Side-chain swaps in a nanobody against a CheW-like protein

The target is a CheW-like domain-containing protein: MSMMTAAAAAFESTDSQAIRIVTFLVEGRQFGVDVGLVREIKGWQATTPLPNTASYVLGVLNLRGTVITVFDFRQRLGLGPSPISRSSVILVLDLGRQPVGLLVDAVSDIVDIPRSDLRPPPEMLGVEEALHGIAVRGDKVIALPDLGMLVGGGVQTAELVPTQH

The starting nanobody, numbered sequentially like the target: EVQLVESGGGLVKPGGSLRLSCAASGFTFMIYVMAWFRQAPGKEREFVSAIRPYGFTDYARSVKGRFTISRDNAKNSLYLQMNSLRAEDTAVYYCAALRSNYRSFSPSLFDYWGQGTLVTVSS

This is the structural model for those sequences.
Amino acid sequence: MSMMTAAAAAFESTDSQAIRIVTFLVEGRQFGVDVGLVREIKGWQATTPLPNTASYVLGVLNLRGTVITVFDFRQRLGLGPSPISRSSVILVLDLGRQPVGLLVDAVSDIVDIPRSDLRPPPEMLGVEEALHGIAVRGDKVIALPDLGMLVGGGVQTAELVPTQH
Amino acid sequence: EVQLVESGGGLVKPGGSLRLSCAASGFTFMIYVMAWFRQAPGKEREFVSAIRPYGFTDYARSVKGRFTISRDNAKNSLYLQMNSLRAEDTAVYYCAALRSNYRSFSPSLFDYWGQGTLVTVSS
């Protein structure tokens, strides 16, 4: 017998019902980002490299007077440098104070995900810190990465265990 | 400039309800973990509840089942519905924001804080 017939799915009671995401591919895997964070989607453009940056920092672009840093998402995932192709895309994202570019293999779609199709990240060492969650769409799985964390500066890392402060 | 402004605090009898709000500005709200903390007189600030960018939530054991956290990303707003209030819930309640997706909610990890709103539960 369930604890109460009123098993409150406490967070299903929030008013937030669906999210709209841009889906993209890296190594055949589907990822998503909230459309509200996407300023622009553009085809690949060569960057100006910067010294003393992490390997996944490709460099900078000048987008209509605004300089943005471009990150290689494949490289950030530990899969090596992205191979550039005609489908390669830079997602221009608002992940904080300045917009950034994210190089991905392709952009797939813009989809609405009902809240009932969202799942928390799998409980695996290190995975739950890199993901906000996953979306299940039929038999497809879309990872929802914490892009702000993943592209946060090359010398900045989150402390896994808080030290004394 | 980042601002977190709480409202909705007040005096309420035991068993009563209050709804707190936090209006956020000056940062990209939807990528932040949002949280409520509270501090009773003479005690350290303690975690109450958190809600992650895609709506997954955590609660302190003492409030689970009585409090409900929610967020509205379109309005840059965080909420706390407090039901079945007890005298021990008397505290200043703080809105806080954290960019990273940490496994713990230590106050020292949070990037931004509001000034707080007082909740008093008294007969």
């Amino acid at each position: 017998m369930s604890m109460m017939t009123a098993a409150a799915a406490a967070f299903e009671s929030t008013d937030s019902q669906a999210i709209r995401i841009v889906t993209f591919l890296v190594e055949g895997r589907q990822f998503g980002v909230d459309v509200g964070l996407v300023r622009e989607i553009k085809g690949w453009q060569a960057t100006t490299p910067l010294p003393n940056t992490a390997s996944y920092v490709l460099g900078v672009l000048n987008l209509r007077g605004t300089v943005i840093t471009v990150f290689d998402f494949r490289q950030r995932l530990g899969l090596g440098p992205s191979p550039i192709s005609r489908s390669s895309v830079i997602l221009v994202l608002d992940l904080g104070r300045q917009p950034v570019g994210l190089l991905v293999d392709a952009v797939s779609d813009i989809v609405d995900i009902p809240r009932s199709d969202l799942r928390p990240p799998p409980e695996m060492l290190g995975v739950e810190e890199a993901l906000h969650g996953i979306a299940v769409r039929g038999d497809k799985v879309i990872a929802l990465p914490d892009l702000g964390m993943l592209v946060g500066g090359g010398v900045q890392t989150a402390e896994l265990v808080p030290t004394q402060h | 400039e980042v601002q977190l402004v709480e409202s909705g605090g007040g005096l309420v009898k035991p068993g009563g309800s209050l709804r707190l709000s936090c209006a956020a500005s000056g940062f990209t709200f939807m990528i932040y973990v949002m949280a409520w903390f509270r501090q009773a007189p003479g005690k350290e600030r303690e975690f109450v509840s958190a809600i992650r960018p895609y709506g997954f939530t955590d609660y302190a054991r003492s409030v689970k089942g009585r409090f409900t956290i929610s967020r509205d990303n379109a309005k840059n707003s965080l909420y706390l519905q407090m039901n079945s209030l007890r005298a021990e819930d008397t505290a200043v309640y703080y809105c806080a924001a954290l960019r990273s997706n940490y496994r713990s909610f230590s106050p020292s990890l949070f990037d931004y804080w509001g000034q707080g709103t007082l909740v008093t539960v008294s007969s």

None of these binders has been made or assayed, so all structures and outcomes are computed predictions.

What happens if the binder changes CDR2 tyrosine 54 to tryptophan and tyrosine 59 to tryptophan? Tyr54 rests against target Ile19, His132 and Leu144 and hydrogen-bonds with Asp34 and Arg115, while Tyr59 has no lasting contact.

Prediction: The pair is strongly damaging, and the binder can no longer be placed reliably. This trial cannot separate the two swaps.

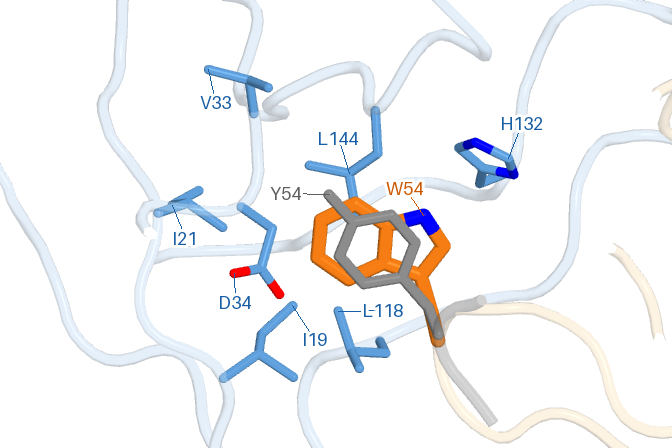
Tyrosine 54 to tryptophan near target Ile19, His132 and Leu144, with the old side chain gray, the new one orange and the target blue. The close-ups each come from a single predicted structure, whose polar contacts are dashed; the text counts only contacts that most of the models share.

What about arginine 103 to lysine, in CDR3, where the arginine only grazes target Glu128?

Prediction: The swap is tolerated but not kept. Lysine offers the same charge and the same glancing contact.

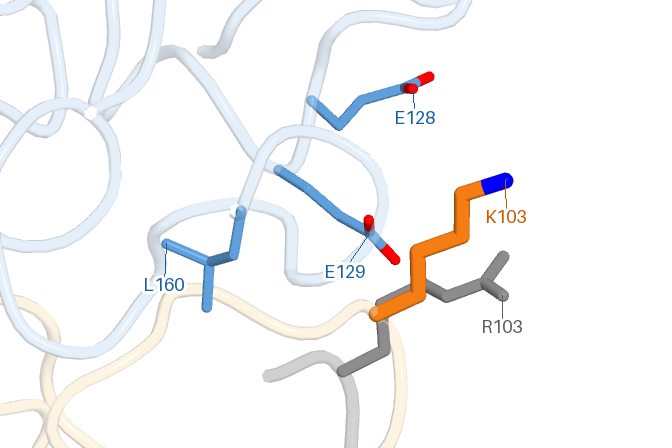
Arginine 103 to lysine beside target Glu128 and Glu129.

Does tyrosine 59 to phenylalanine matter, at a binder position with no regular partner?

Prediction: Binding is expected to stay about level, and the parent sequence stands. Phenylalanine finds no partner either, suggesting the hydroxyl adds little.

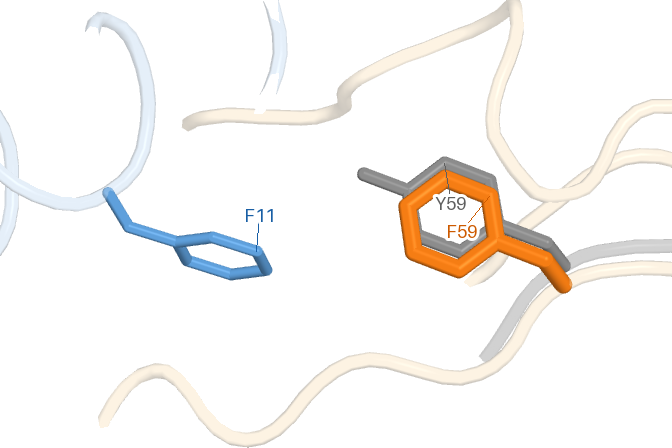
Tyrosine 59 to phenylalanine, with target Phe11.

How does serine 100 to arginine fare? This CDR3 serine has no consistent contact with the target.

Prediction: Modelled affinity increases, and Arg100 joins the parent sequence. The binder shifts, losing the hydrogen bond from its Tyr54 backbone to target Arg115. Arginine gains no steady partner, so the contacts do not explain the benefit.

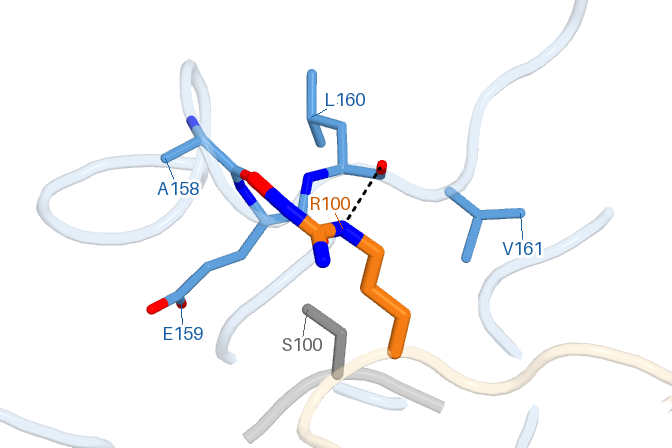
Serine 100 to arginine near target Glu159 and Leu160.

What follows from phenylalanine 56 to glutamate? This CDR2 ring lies against target loop residues Leu118, Arg119, Pro120 and Gly133.

Prediction: The modelled complex is severely destabilized, with no dependable binding arrangement. Despite the nearby arginine, this patch probably prefers a broad nonpolar surface to a charge.

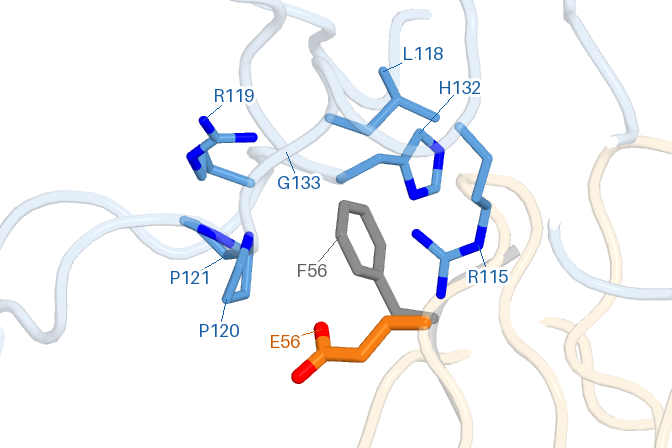
Phenylalanine 56 to glutamate, overlaid on the parent's pose, by target Leu118, Arg119 and Pro120.

What does tyrosine 54 to tryptophan do alone? The binder's tyrosine now touches target Ile19, Asp34, His132 and Leu144 and hydrogen-bonds to the Asp34 backbone.

Prediction: It is highly damaging by itself, leaving the binder's placement uncertain. Tryptophan is bulkier and lacks the hydroxyl, and either difference could spoil the fit.

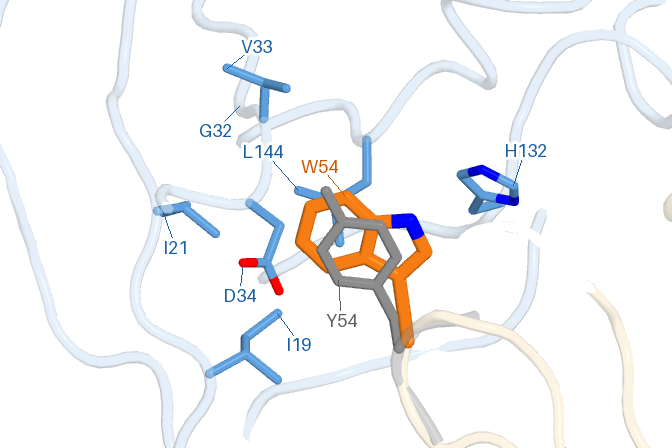
Tyrosine 54 to tryptophan among target Ile19, Asp34, His132 and Leu144.

And arginine 99 to leucine, where the CDR3 arginine forms a salt bridge with target Asp146?

Prediction: This swap is expected to improve binding and is carried forward. Leu99 settles against target Gly148 and Gly152. As the binder moves, its Arg100 takes over the Asp146 bridge and touches Gly148, while its Asn101 meets target His132. The likely advantage is a new nonpolar contact with the charge pairing preserved.

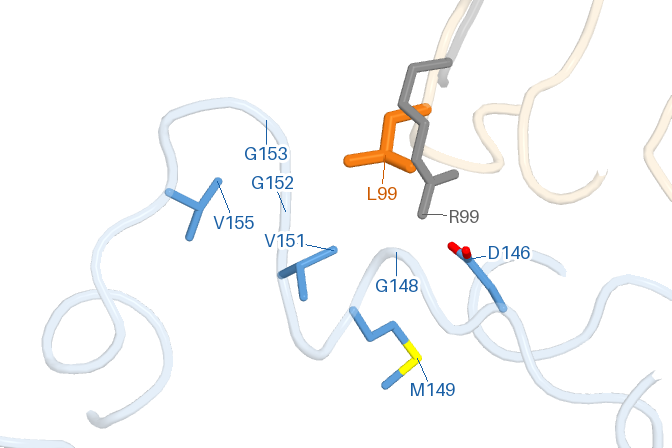
Arginine 99 to leucine near target Asp146, Gly148 and Gly152.

What if methionine 30 to arginine accompanies arginine 100 to glutamate? Met30, in CDR1, touches target Asp34 and Leu37, while Arg100 pairs with target Asp146 and lies along Gly148 and Met149.

Prediction: Computed affinity decreases sharply. Arg30 gains a salt bridge to target Asp34, but Glu100 only brushes Met149, and binder Asn101 loses contacts. Repulsion from target Asp146 may contribute, though neither swap is isolated here.

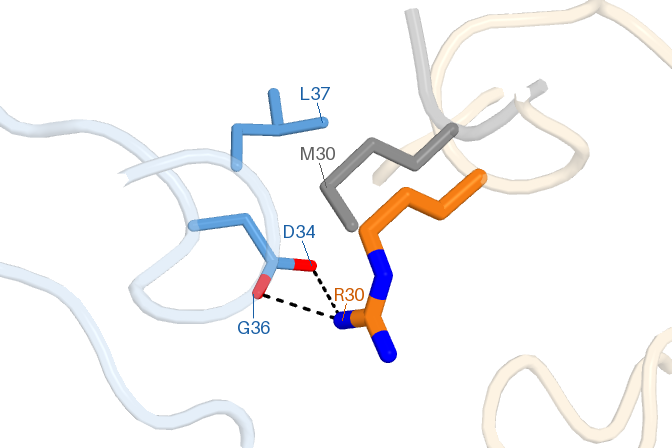
Methionine 30 to arginine beside target Asp34, Gly36 and Leu37.

How do isoleucine 31 to valine and tyrosine 54 to glycine act together? Ile31, in CDR1, meets target Leu37 and Leu95, and Tyr54 meets target Ile19, His132 and Leu144.

Prediction: They are expected to impair binding greatly, and no reliable complex emerges. Both remove nonpolar surface; losing the whole ring plausibly costs more, but the effects are not separated.

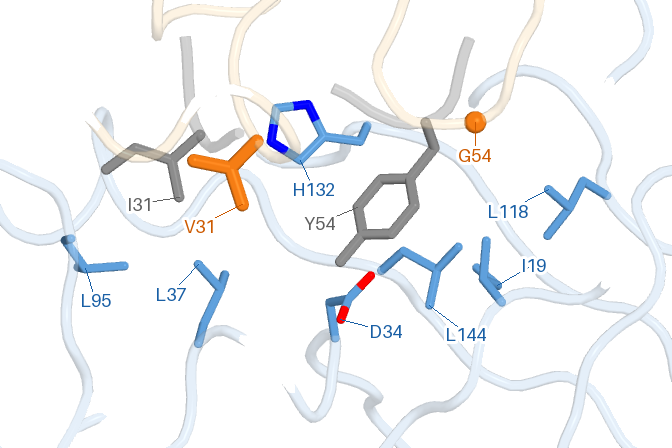
Tyrosine 54 to glycine and isoleucine 31 to valine, with target Ile19, Leu37, Leu95 and His132.

What about arginine 100 to isoleucine, at the binder's contact with target Asp146, Gly148 and Met149?

Prediction: The swap is severely damaging, and the binder has no clear docking position. Isoleucine cannot form the salt bridge, which probably matters now that position 99 is uncharged.

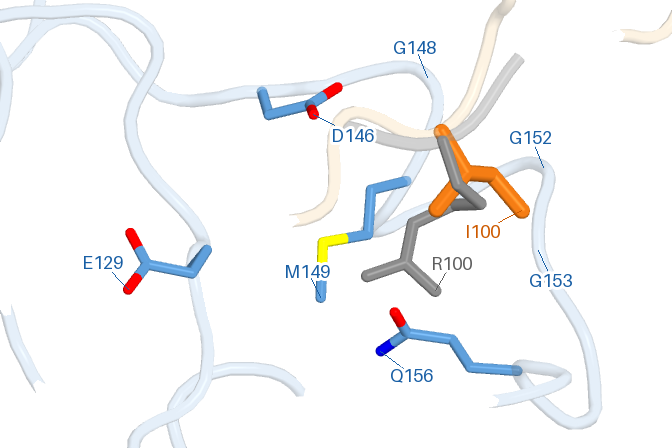
Arginine 100 to isoleucine near target Asp146, Gly148 and Met149.

How does arginine 103 to lysine behave in the current parent sequence, where the arginine forms a salt bridge with target Glu128?

Prediction: Computed affinity is essentially unchanged, and arginine stays. Lysine touches Glu128 without the bridge, while the binder shifts and presses its Arg100 against target Asp146, perhaps compensating.

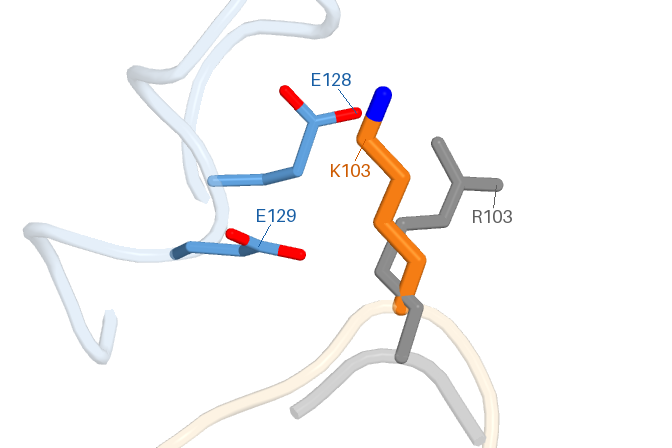
Arginine 103 to lysine, with target Glu128 and Glu129.

What comes of proline 53 to histidine, where the CDR2 proline leans on target His132?

Prediction: The modelled complex is greatly destabilized. Histidine still reaches His132, but the binder moves and its Arg100 loses target Asp146 and Gly148. Proline's compact, rigid ring may help align the wider interface.

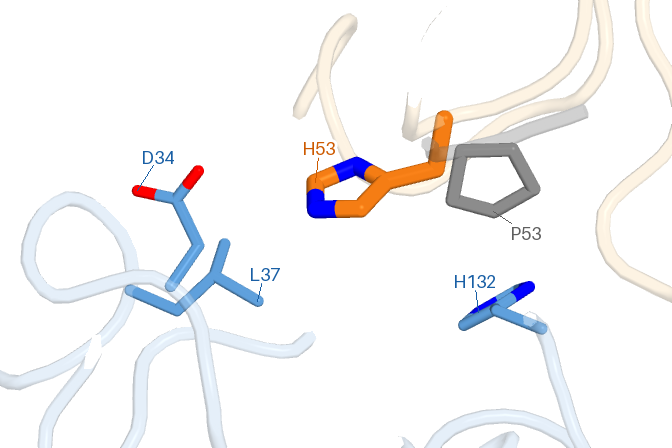
Proline 53 to histidine near target Asp34, Leu37 and His132.

And leucine 99 to tyrosine, where the binder rests on target Gly148 and Gly152?

Prediction: Expected affinity decreases steeply. Tyrosine contacts target Gly148, Gly153 and Gly154, but binder Arg100 loses its salt bridge and Asn101 its hydrogen bond to the target's Glu128 backbone. The larger ring seems to displace its neighbors.

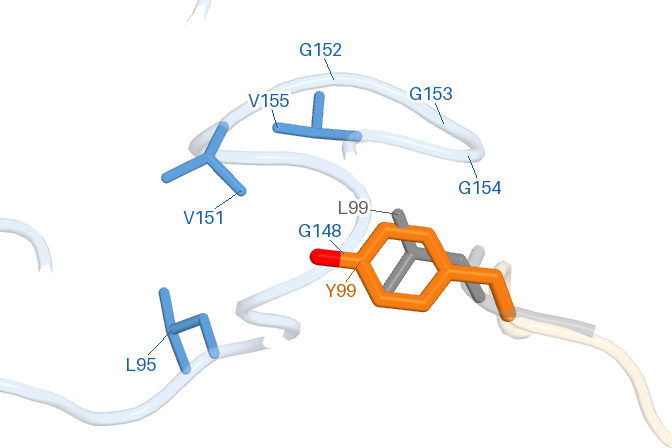
Leucine 99 to tyrosine beside target Gly148, Gly152, Gly153 and Gly154.

What happens with isoleucine 31 to threonine plus tyrosine 102 to histidine? Ile31 touches target Leu37 and Leu95, while Tyr102, in CDR3, skims target Glu129.

Prediction: The combination is advantageous, and both swaps enter the parent sequence. Their own partners are unchanged, but binder Val2 now meets target Arg97, and binder Thr28 touches target Asp94 and forms a backbone hydrogen bond with Gly96. This wider footprint may explain the gain, which cannot be assigned to either swap alone.

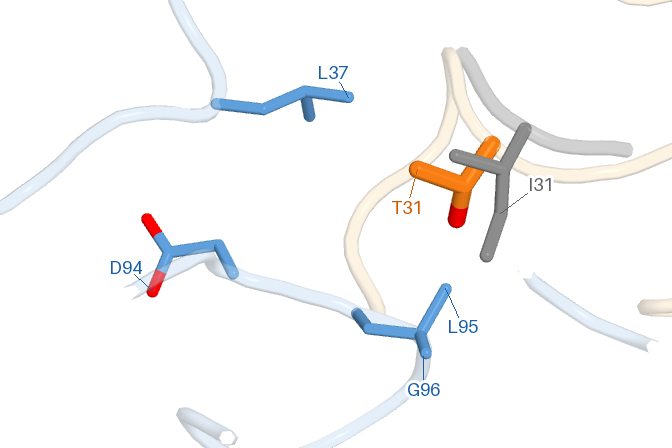
Isoleucine 31 to threonine near target Leu37, Asp94, Leu95 and Gly96.

Does phenylalanine 27 to threonine make a difference? The CDR1 ring has only faint contact with target Gly96 and Arg97.

Prediction: Binding is expected to be badly impaired. Threonine makes no lasting contact, and binder Val2 and Thr28 lose their links to target Arg97 and Gly96. The ring may support the shape of CDR1.

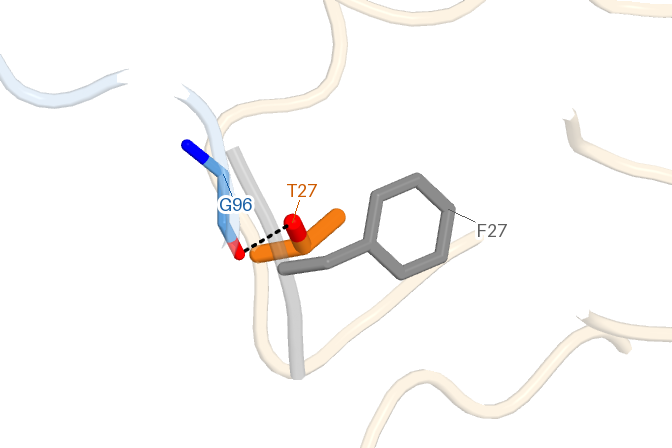
Phenylalanine 27 to threonine near target Gly96, with the old binder overlaid on the new pose.

What does methionine 30 to arginine do alone, where the binder touches target Asp34 and Leu37?

Prediction: It is strongly damaging. The salt bridge to Asp34 forms again, but binder Arg100, Asn101 and Arg103 each lose a contact. The local gain apparently comes at the expense of CDR3.

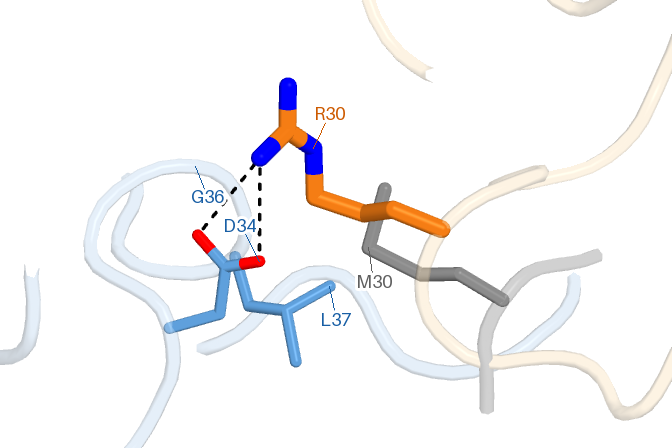
Methionine 30 to arginine, with target Asp34, Gly36 and Leu37.

How about glycine 26 to glutamate, at a CDR1 position that just reaches target Arg97?

Prediction: The swap markedly destabilizes the modelled complex. Glutamate finds no steady partner, binder Val2 leaves Arg97, and binder Thr28 loses its hydrogen bonds to target Gly96. Glycine may permit a backbone shape these contacts need.

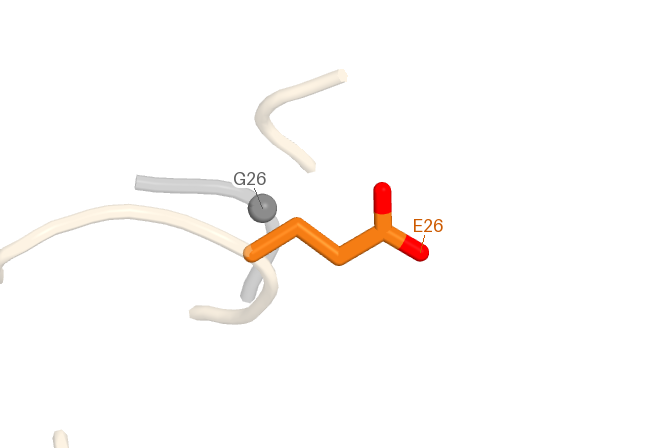
Glycine 26 to glutamate, with the old binder overlaid on the new pose and no target residue near enough to draw.

What is the effect of tyrosine 54 to asparagine, where the binder's ring meets target Ile19, His132 and Leu144?

Prediction: Computed affinity decreases greatly, and the binder cannot be positioned with any certainty. Since tryptophan also fares poorly, as does the pair containing glycine, this site probably suits tyrosine's particular size and shape.

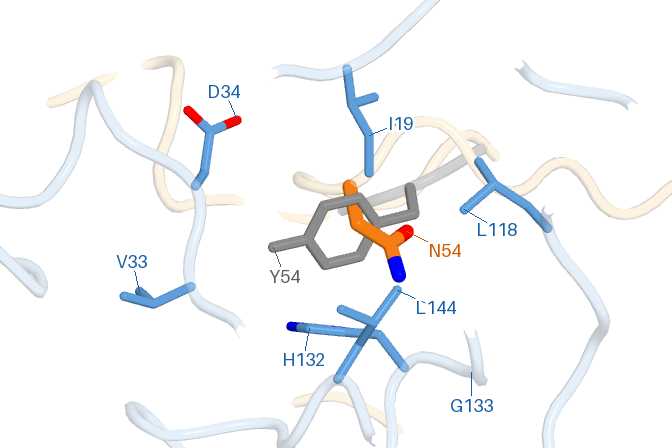
Tyrosine 54 to asparagine among target Ile19, His132 and Leu144.

The best design carries Thr31, Leu99, Arg100 and His102, and is predicted to bind far better than the start: EVQLVESGGGLVKPGGSLRLSCAASGFTFMTYVMAWFRQAPGKEREFVSAIRPYGFTDYARSVKGRFTISRDNAKNSLYLQMNSLRAEDTAVYYCAALLRNHRSFSPSLFDYWGQGTLVTVSS

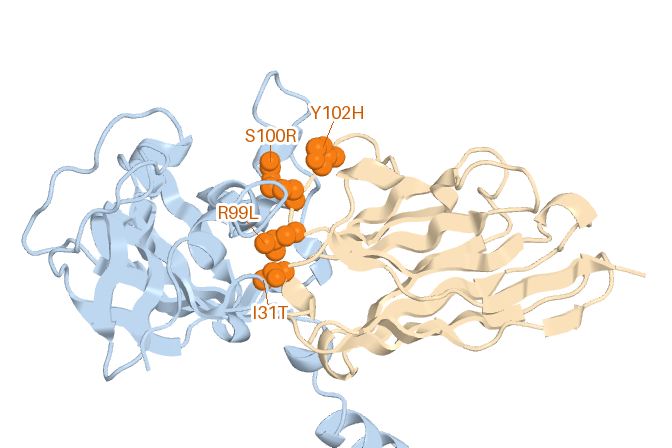
The final complex, with the target pale blue, the binder pale orange and side chains that differ from the start as orange spheres.

For this target, the predictions favor a CDR2 with compact Pro53 against target His132, Tyr54 against strand residues Ile19, His132 and Leu144, and nonpolar Phe56 against the loop from Leu118 to Pro120. In CDR3, they favor a medium-sized nonpolar residue at 99 near target Gly148 and a positive Arg100 paired with target Asp146. Binder Asn101 adds hydrogen bonds to the target backbone, and position 103 accepts arginine or lysine.

In CDR1, the preferred arrangement places uncharged Met30 and Thr31 against target Leu37 and keeps Gly26 and Phe27, which seem to position binder Thr28 on target Gly96. The predictions argue against resizing the binder's ring at 54, adding bulk at 53 or 99, putting glutamate at 56 or arginine at 30, and removing the positive charge at 100.